# Mutating a nanobody against a phage ssDNA binding protein

The target was an ssDNA binding protein from unclassified Caudoviricetes.

Target sequence: MAIVILKDVKVGRVFFGGKGAEFVESFTKQDGTTGTKKYSAFFDAPHGLNEGDTGNVSGLLSVKARLWEREGEPAVPMADIVLNSPRFEATGGSDDSDTPF

Starting nanobody, numbered sequentially: QVQLQESGGGLVQAGDSLRLSCTTSGSTSSIRVRGWFRQAPGEEREFGASITWLGNTYYADSVKGRFTISRDNAKNTVYLQMNSLKAEDTAVYYCAASNNYPDDSAEEFNYWGQGTQVTVSS

In silico complex, binder last:
């Protein structure tokens, strides 16, 4: 069982009535463009996070591989990357959009 | 193509227990969440409970503590154990499944069963 710490992630989609969250890790590819990795996290109670929040998240990593298949095309390997028992620590992330006015 | 088949509904008295089953068939490898909604006459479908492919569970406040969702992956089946049933639990219960991680809204579920009637009498 692997414990991972993801630094400088952004909260993406929130789901399951605020008990689920997507965390997005960004990186710079060799060609200078931005890539992302997405992690789904499941909390025991509503987490209070909002899309766009930034910080660090830790948790227990689970990965489920599967094949996406469509007739006439090669099977595509896909993965669900999940963090269990997540802990999120905000690192700021406020900008002008967080101001009420 | 995903098919869902509910079973286990019926007429019971208040305070009784009942277990619903939902068997999934077809192209099931991409299903991430299975769950139960219910619909009383004249009302919208209301979220009851859901379970992820990892076993994480989520419940509506109205059923929390009385209903338990579980699964048997070998049988491609999810169960809803309903305890301490009340007259207000009377509804058609629908099994649903999603290829994503939906919120508690019916619009985010991709596949639906035909429903099974649960009637709780005083």
């Amino acid at each position: 069982m692997a414990i991972v710490i993801l630094k400088d992630v952004k909260v993406g989609r929130v789901f399951f009535g605020g008990k689920g969250a997507e965390f997005v890790e960004s990186f710079t590819k060799q060609d200078g463009t931005t890539g992302t990795k997405k992690y789904s996290a499941f909390f025991d109670a509503p987490h209070g996070l909002n899309e766009g929040d930034t910080g660090n998240v830790s948790g227990l990593l689970s990965v489920k591989a599967r094949l996406w298949e469509r007739e006439g095309e090669p099977a595509v390997p896909m993965a669900d990357i999940v963090l269990n028992s997540p802990r999120f620590e905000a690192t700021g992330g406020s900008d002008d959009s967080d101001t009420p006015f | 193509q995903v098919q869902l088949q509910e079973s286990g509904g019926g007429l019971v008295q208040a305070g009784d227990s009942l277990r619903l089953s939902c068997t999934t068939s077809g192209s099931t490898s991409s299903i991430r969440v299975r769950g139960w909604f219910r619909q009383a006459p004249g009302e919208e479908r209301e979220f009851g409970a859901s379970i992820t492919w990892l076993g994480n569970t989520y419940y509506a406040d109205s059923v929390k503590g009385r209903f338990t969702i579980s699964r048997d992956n070998a049988k491609n089946t999810v169960y809803l154990q309903m305890n301490s049933l009340k007259a207000e639990d009377t509804a058609v219960y629908y099994c649903a499944a999603s290829n994503n991680y939906p919120d508690d809204s019916a619009e985010e579920f991709n596949y639906w069963g035909q429903g099974t009637q649960v009637t709780v009498s005083s």

All structures and binding effects here were computed rather than measured, and only experiments could confirm them.

## Round 1: Asn56Asp, Tyr58Asn, Tyr101Ala, Glu108Gln

The binder's Asn56, Tyr58 and Tyr101 together covered target Phe15, Phe16 and Phe42, while its Glu108 formed a salt bridge with target Arg13. With all four replaced, the variant ranked lower than the starting design, which remained the reference. No reliable binding pose emerged. Stripping two rings from an aromatic patch was a plausible cause, though the charge changes could also have mattered.

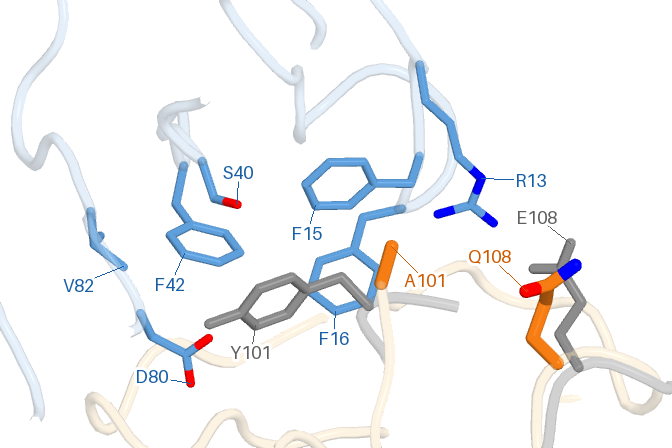
Tyr101Ala and Glu108Gln laid onto the earlier pose near target Arg13, Phe15 and Phe42, with old side chains gray, new ones orange and target residues blue. These views use one predicted model apiece and draw its polar contacts as dashes; a bond that most other predictions lack is treated as absent in the text.

## Round 2: Arg32Leu

Arg32 in CDR1 made a salt bridge with target Asp80 but sat close to the positive charge of target Arg66. The leucine variant was predicted to bind far more tightly and became the reference.

Leu32 lay against target Lys64, Arg66 and Asp80, and in CDR2, Leu54 reached target Ser62 and Asn56 reached target Phe16. Lysine and arginine have long hydrocarbon stems, so a leucine can nestle against them without being repelled. That apparently outweighed the lost salt bridge.

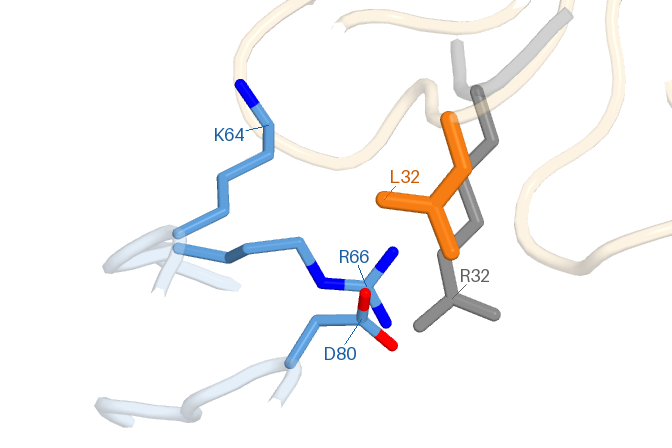
Arg32Leu beside target Lys64, Arg66 and Asp80.

## Round 3: Tyr101Asn

In the new reference, Tyr101 of CDR3 touched target Phe15, Ser40 and Phe42, hydrogen-bonded to Asp80, and made a backbone hydrogen bond to Arg13. Swapping in asparagine gave a design that ranked far lower.

Asn101 kept the Arg13 and Phe15 contacts and hydrogen-bonded to Ser40, but fell short of Phe42 and Asp80. Binder Asn56 also left target Phe16. In this background, the new polar contact seemingly could not replace the reach of the ring.

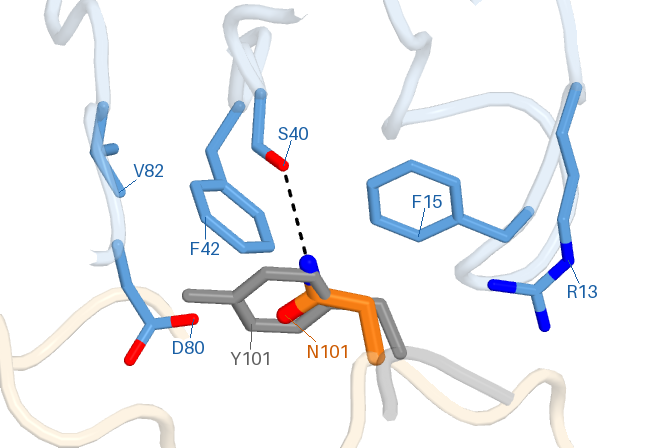
Tyr101Asn among target Arg13, Phe15, Ser40, Phe42 and Asp80.

## Round 4: Ser27Phe, Tyr101Leu

Ser27 in CDR1 only grazed target Glu69, whereas binder Tyr101 stretched from target Phe15 to Asp80. The double mutant was expected to be a weaker binder.

Phe27 rested on Glu69, but Leu101 held only target Arg13 and Phe15, giving up Ser40, Phe42 and Asp80. Leucine is shorter than tyrosine and has no hydroxyl, making it the likelier cause, although this round did not separate the mutations.

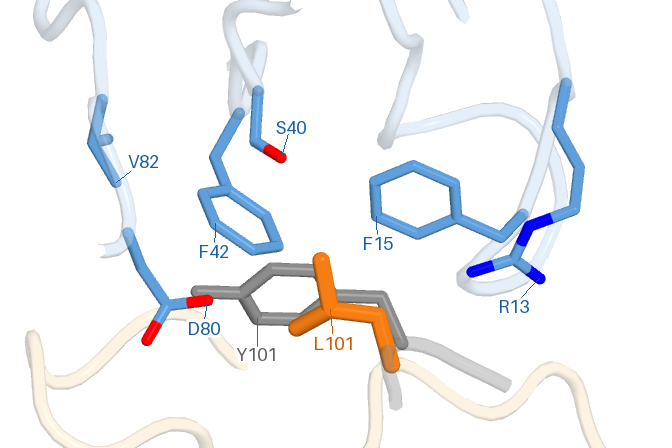
Tyr101Leu with target Phe15, Ser40, Phe42 and Asp80.

## Round 5: Ser27Phe, Thr52Arg

The same mutation near target Glu69 was paired with one at Thr52, a CDR2 residue tucked against target Phe16 and Phe42. This variant was predicted to bind far more weakly and could not be placed with confidence. A long, charged arginine probably fitted poorly where a compact threonine had met two rings, but it was never tested alone.

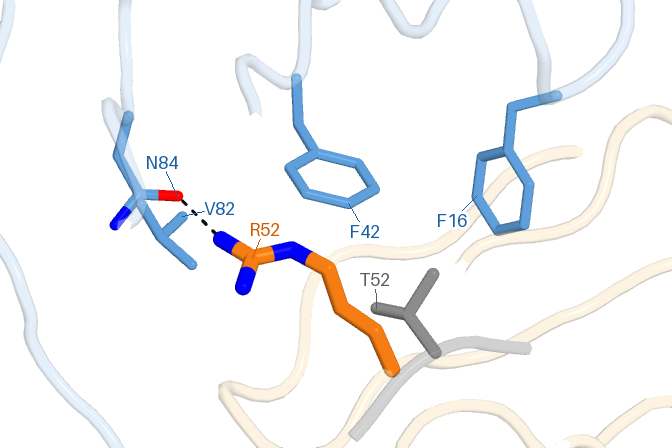
Thr52Arg near target Phe16, Phe42, Val82 and Asn84.

## Round 6: Leu32Tyr, Ser50Pro, Asn99Met, Asp103Ser

Binder Leu32 and Asn99 both contacted target Arg66, and binder Ser50 skimmed target Phe16. Asp103 in CDR3 touched target Phe15 and hydrogen-bonded to the backbone of Phe16 and Gly17. The combination ranked far lower.

Without a trustworthy pose, the cause stayed open. Tyrosine may have crowded position 32, proline may have distorted the start of CDR2, or serine may have been too short to reach the target backbone.

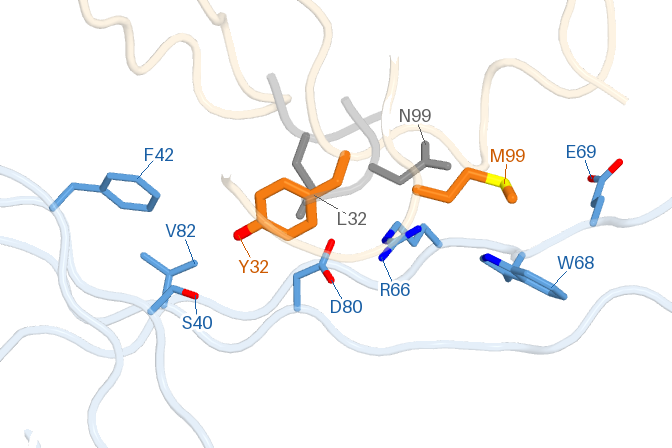
Leu32Tyr and Asn99Met with target Arg66, Trp68 and Asp80.

## Round 7: Ser27Asp, Tyr58Ile

Binder Ser27 sat at the fringe of target Glu69, and binder Tyr58 covered target Phe16 and Gly17. Mutating both was predicted to weaken binding.

Asp27 put a negative charge beside Glu69, while Ile58 kept Phe16 and exchanged Gly17 for target Lys19. Repulsion between the carboxylates was a reasonable explanation, with the altered fit at position 58 a possible contributor.

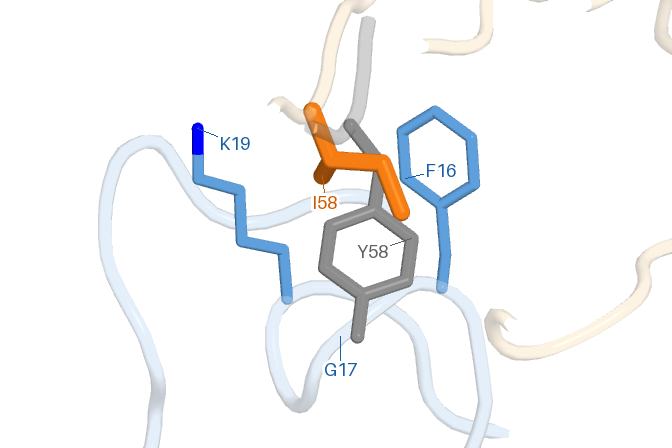
Tyr58Ile beside target Phe16, Gly17 and Lys19.

## Round 8: Trp53Asp, Tyr58Ser

In CDR2, Trp53 lay on target Val63 and Lys64, and Tyr58 on target Phe16 and Gly17. The variant was expected to be a far weaker binder, and its position on the target was uncertain. Replacing two large aromatics with small polar residues presumably removed much of the surface this loop buried.

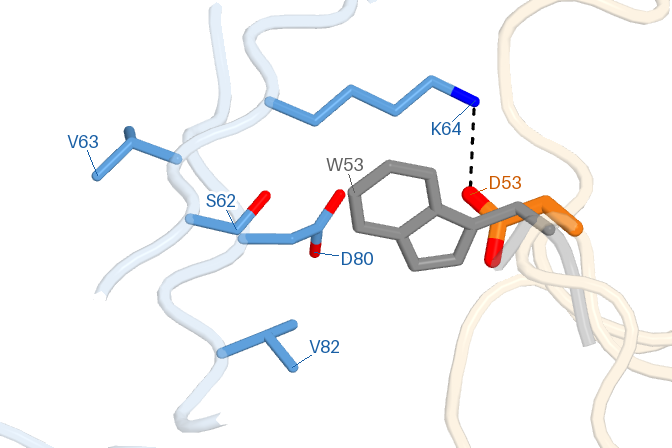
Trp53Asp near target Ser62, Val63, Lys64 and Asp80.

## Round 9: Ser30Trp, Ser50Val, Tyr58Thr, Glu108Trp

Binder Ser30 made a backbone hydrogen bond to target Arg66, binder Ser50 and Tyr58 bordered target Phe16, and binder Glu108 paired with target Arg13. Together the mutations ranked lower than the reference.

Trp30 spread over target Arg66, Leu67, Trp68 and Met78, Val50 met Phe16, and Trp108 leaned on Arg13. However, the salt bridge was gone, Thr58 missed target Gly17, and binder Asp103 let go of target Phe15 and Gly17. The added bulk apparently did not repay those losses.

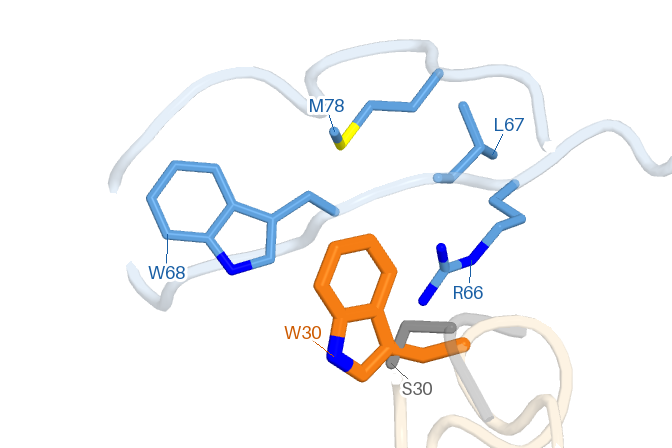
Ser30Trp with target Arg66, Leu67, Trp68 and Met78.

## Round 10: Trp53Ala

This mutation removed the binder's indole ring from target Val63 and Lys64. The result was predicted to bind far more weakly.

Ala53 hardly reached Lys64, and the losses spread: binder Leu32, Leu54 and Asn56 came away from target Lys64, Ser62 and Phe16, respectively. New CDR1 contacts with target Glu69 and Phe16 did not compensate. The tryptophan likely both buried target surface and helped seat its neighbours.

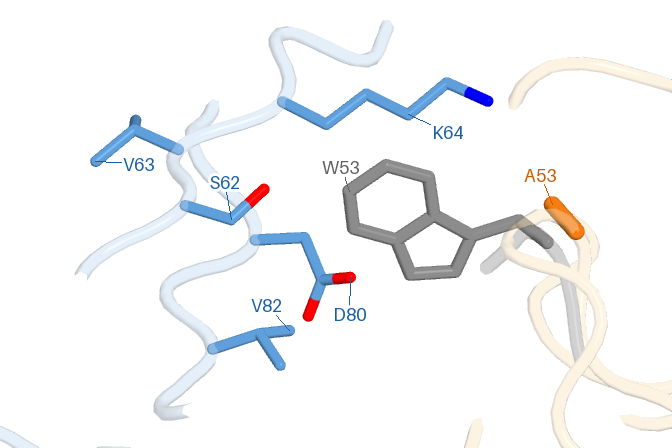
Trp53Ala beside target Ser62, Val63, Lys64 and Val82.

## Round 11: Asn56Tyr, Tyr58Leu

Binder Asn56 touched target Phe16 and Phe42, next to binder Tyr58 on target Phe16 and Gly17. This pair was expected to make a stronger binder, and both mutations joined Arg32Leu in the reference.

Tyr56 rested against Phe42 and hydrogen-bonded to target Asn84. Leu58 preserved the Phe16 and Gly17 contacts, though binder Asp103 slipped off target Phe15. Tyrosine plausibly suited a spot offering both a ring and an amide, but neither mutation was isolated.

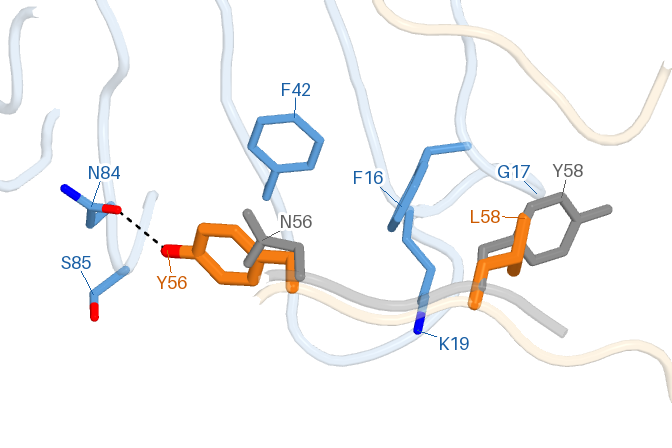
Asn56Tyr and Tyr58Leu with target Phe16, Gly17, Phe42 and Asn84.

## Round 12: Tyr101Leu

Binder Tyr101 still bridged target Phe15, Ser40, Phe42 and Asp80. Leucine, now introduced alone, ranked lower.

As in round 4, Leu101 retained just Phe15 and the backbone bond to target Arg13. Binder Trp53 also lost target Val63. This suggested that hydrophobicity alone was insufficient at a site lined partly by polar groups.

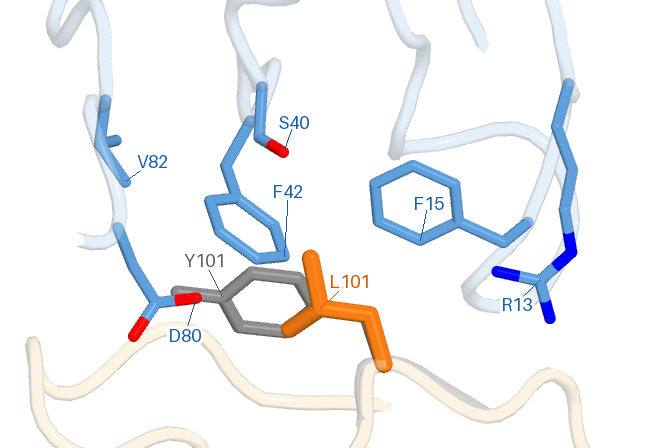
Tyr101Leu among target Arg13, Phe15, Ser40, Phe42 and Asp80.

## Round 13: Asn99Leu

Asn99 in CDR3 held target Arg66 through a backbone hydrogen bond. Predicted binding was essentially unchanged with leucine, so the reference was kept.

Leu99 made the same bond, as one might expect of a main-chain interaction. Binder Ser29 and Ser30 gained hydrogen bonds to target Lys64 and Leu67, respectively, with no evident benefit.

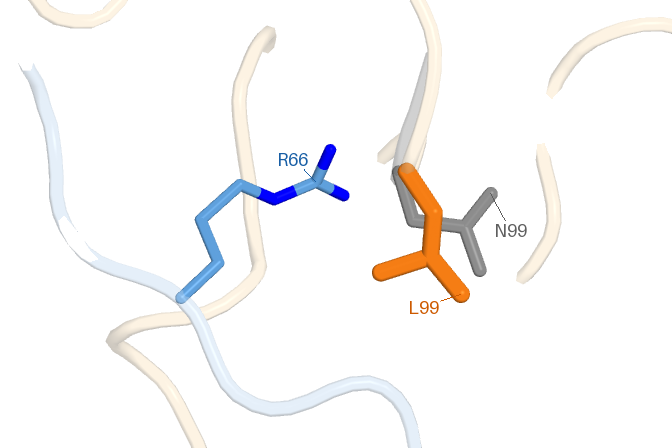
Asn99Leu next to target Arg66.

## Round 14: Ser98Ala, Asn99Leu, Asn100Arg, Ser105Arg

Of these CDR3 residues, only Asn99 had a consistent contact, its backbone bond to target Arg66. The variant was predicted to bind more tightly, and all four mutations were carried forward.

Leu99 kept that bond and binder Ser30 gained one to the backbone of target Leu67, both as in round 13. Ala98 and Arg105 made no lasting contact, Arg100 approached the like-charged target Arg13, and binder Glu108 lost its salt bridge. These contacts did not explain the gain; an effect on loop shape was one possibility.

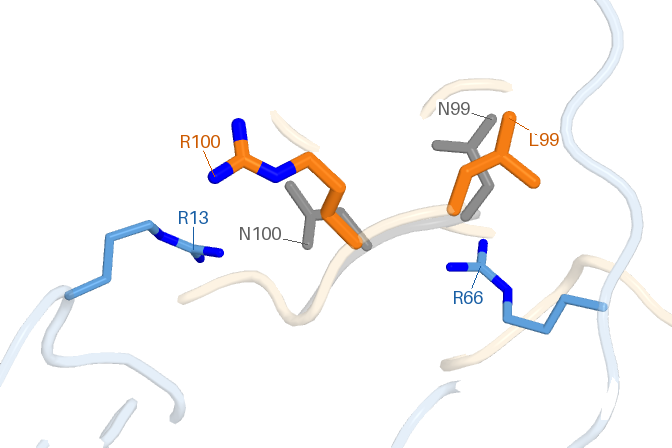
Asn99Leu and Asn100Arg with target Arg13 and Arg66.

## Round 15: Ser30Gly, Leu99Phe, Arg100Ser, Pro102Ala

Binder Ser30 and Leu99 hydrogen-bonded to target Arg66, with Ser30 also holding target Leu67. Binder Arg100 lay near target Arg13, and binder Pro102 shared a main-chain hydrogen bond with target Phe16. This set ranked far lower.

The Arg66 bonds survived and binder Glu108 regained its salt bridge, but Gly30 lost Leu67, Ala102 only brushed Phe16, and binder Leu58 left target Gly17. Adding a glycine and removing a proline may have loosened both loops.

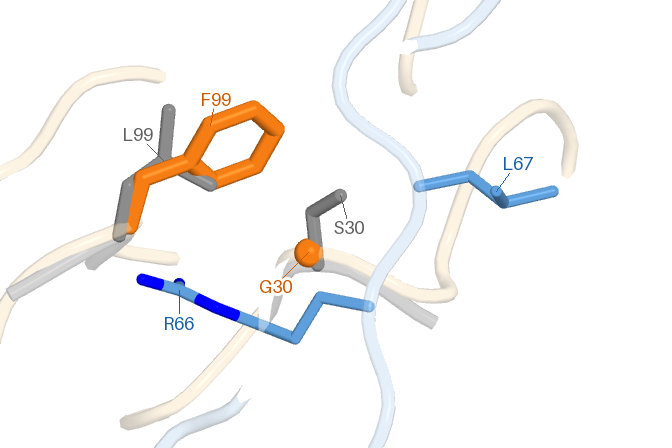
Ser30Gly and Leu99Phe beside target Arg66 and Leu67.

## Round 16: Ser30Val, Trp53Thr, Arg100Thr, Tyr101Asn

Binder Trp53 now covered target Ser62, Val63, Lys64 and Val82, and binder Tyr101 still reached target Phe42 and Asp80. The binder's Ser30 and Arg100 sat by target Leu67 and Arg13, respectively. A far weaker binder was expected from these mutations.

Thr53 offered only a hydrogen bond to Lys64, and Asn101 traded Phe42 and Asp80 for a hydrogen bond to target Ser40. Val30 touched target Leu67 and Glu69, and Thr100 grazed target Trp68. Binder Leu32 and Leu54 lost contacts much as in round 10, pointing to the missing tryptophan as a likely contributor.

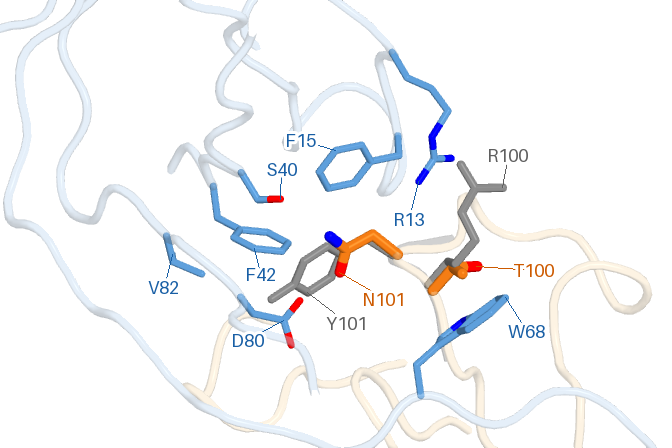
Tyr101Asn and Arg100Thr with target Arg13, Phe15, Ser40 and Trp68.

## Round 17: Tyr101Asn

Binder Tyr101, spanning target Phe15, Ser40, Phe42 and Asp80, was again replaced by asparagine alone. This time the variant ranked about level with the reference, which kept its tyrosine.

Asn101 made the same contacts as in round 3, including the Ser40 hydrogen bond that leucine could not offer, and binder Leu99 gained target Trp68. The mutations adopted since round 3 may have reduced reliance on the ring, though the contacts at position 101 could not account for the difference.

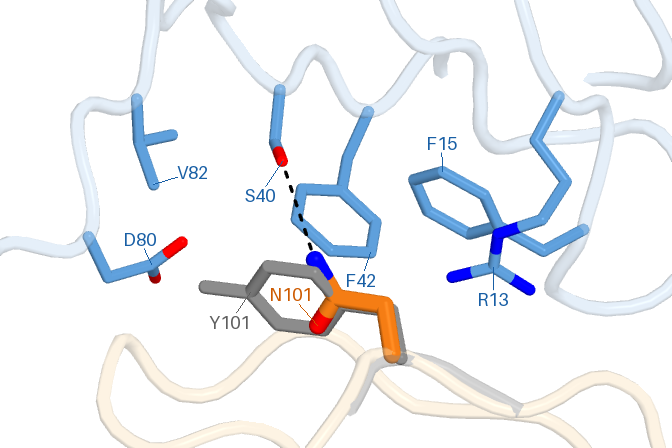
Tyr101Asn near target Arg13, Phe15, Ser40, Phe42 and Asp80.

## Round 18: Trp53Ile, Tyr101Glu

Binder Trp53 lay along target Ser62 to Lys64, and binder Tyr101 hydrogen-bonded to target Asp80. The double mutant was predicted to bind far more weakly, with no dependable pose. Isoleucine probably could not cover the indole's footprint, and glutamate may have been repelled by Asp80.

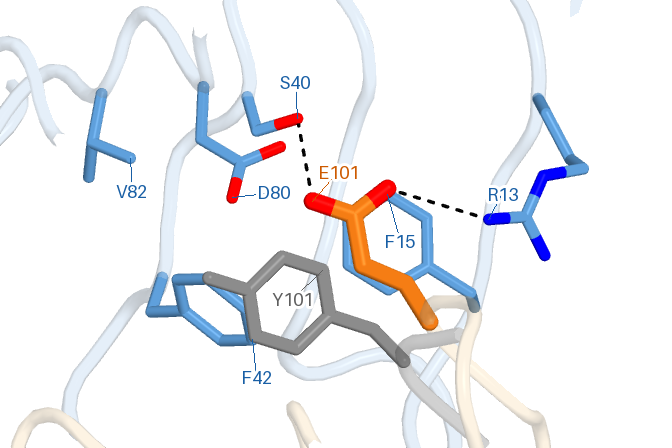
Tyr101Glu with target Arg13, Phe15, Phe42 and Asp80.

## The final design and what this target wants

The best design was the round 14 variant, which ranked far higher than the start and had a confidently predicted interface. It carried Arg32Leu, Asn56Tyr, Tyr58Leu, Ser98Ala, Asn99Leu, Asn100Arg and Ser105Arg.

Final sequence: QVQLQESGGGLVQAGDSLRLSCTTSGSTSSILVRGWFRQAPGEEREFGASITWLGYTLYADSVKGRFTISRDNAKNTVYLQMNSLKAEDTAVYYCAAALRYPDDRAEEFNYWGQGTQVTVSS

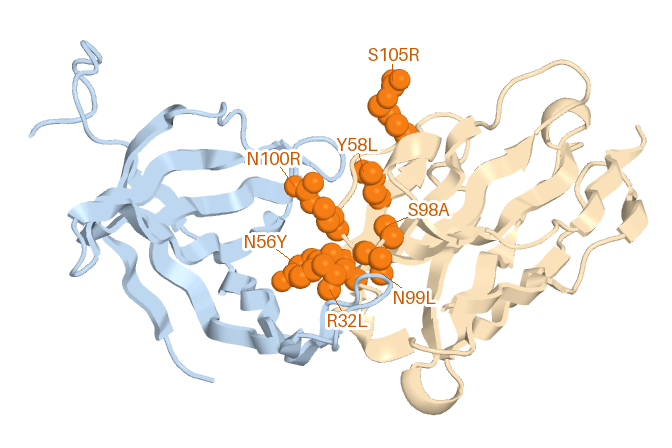
The whole final complex, with the target pale blue, the binder pale orange and side chains that differ from the start as orange spheres.

Along the target strands bearing Ser62 to Arg66, Asp80 and Val82, the predictions favored an uncharged, aliphatic leucine at binder position 32 and a large aromatic tryptophan at 53. Single mutations supported both. Over target Phe16 and Phe42, they favored a compact Thr52 and the pairing of Tyr56 with Leu58, although that evidence came from combined mutations.

In CDR3, position 101 did best with a side chain able to pack and hydrogen-bond. Tyrosine was the consistent choice, while asparagine matched it only in the final background. Binder positions 30, 99, 102 and 103 supplied hydrogen bonds involving backbone atoms, so preserving loop shape there looked prudent, and the round 14 mutations were supported only as a set.

The predictions argued against shrinking Trp53, putting leucine at 101 or keeping arginine at 32. More tentatively, they disfavored a bulky charged residue at 52, acidic residues facing target Glu69 or Asp80, and added bulk that came at the cost of existing polar contacts.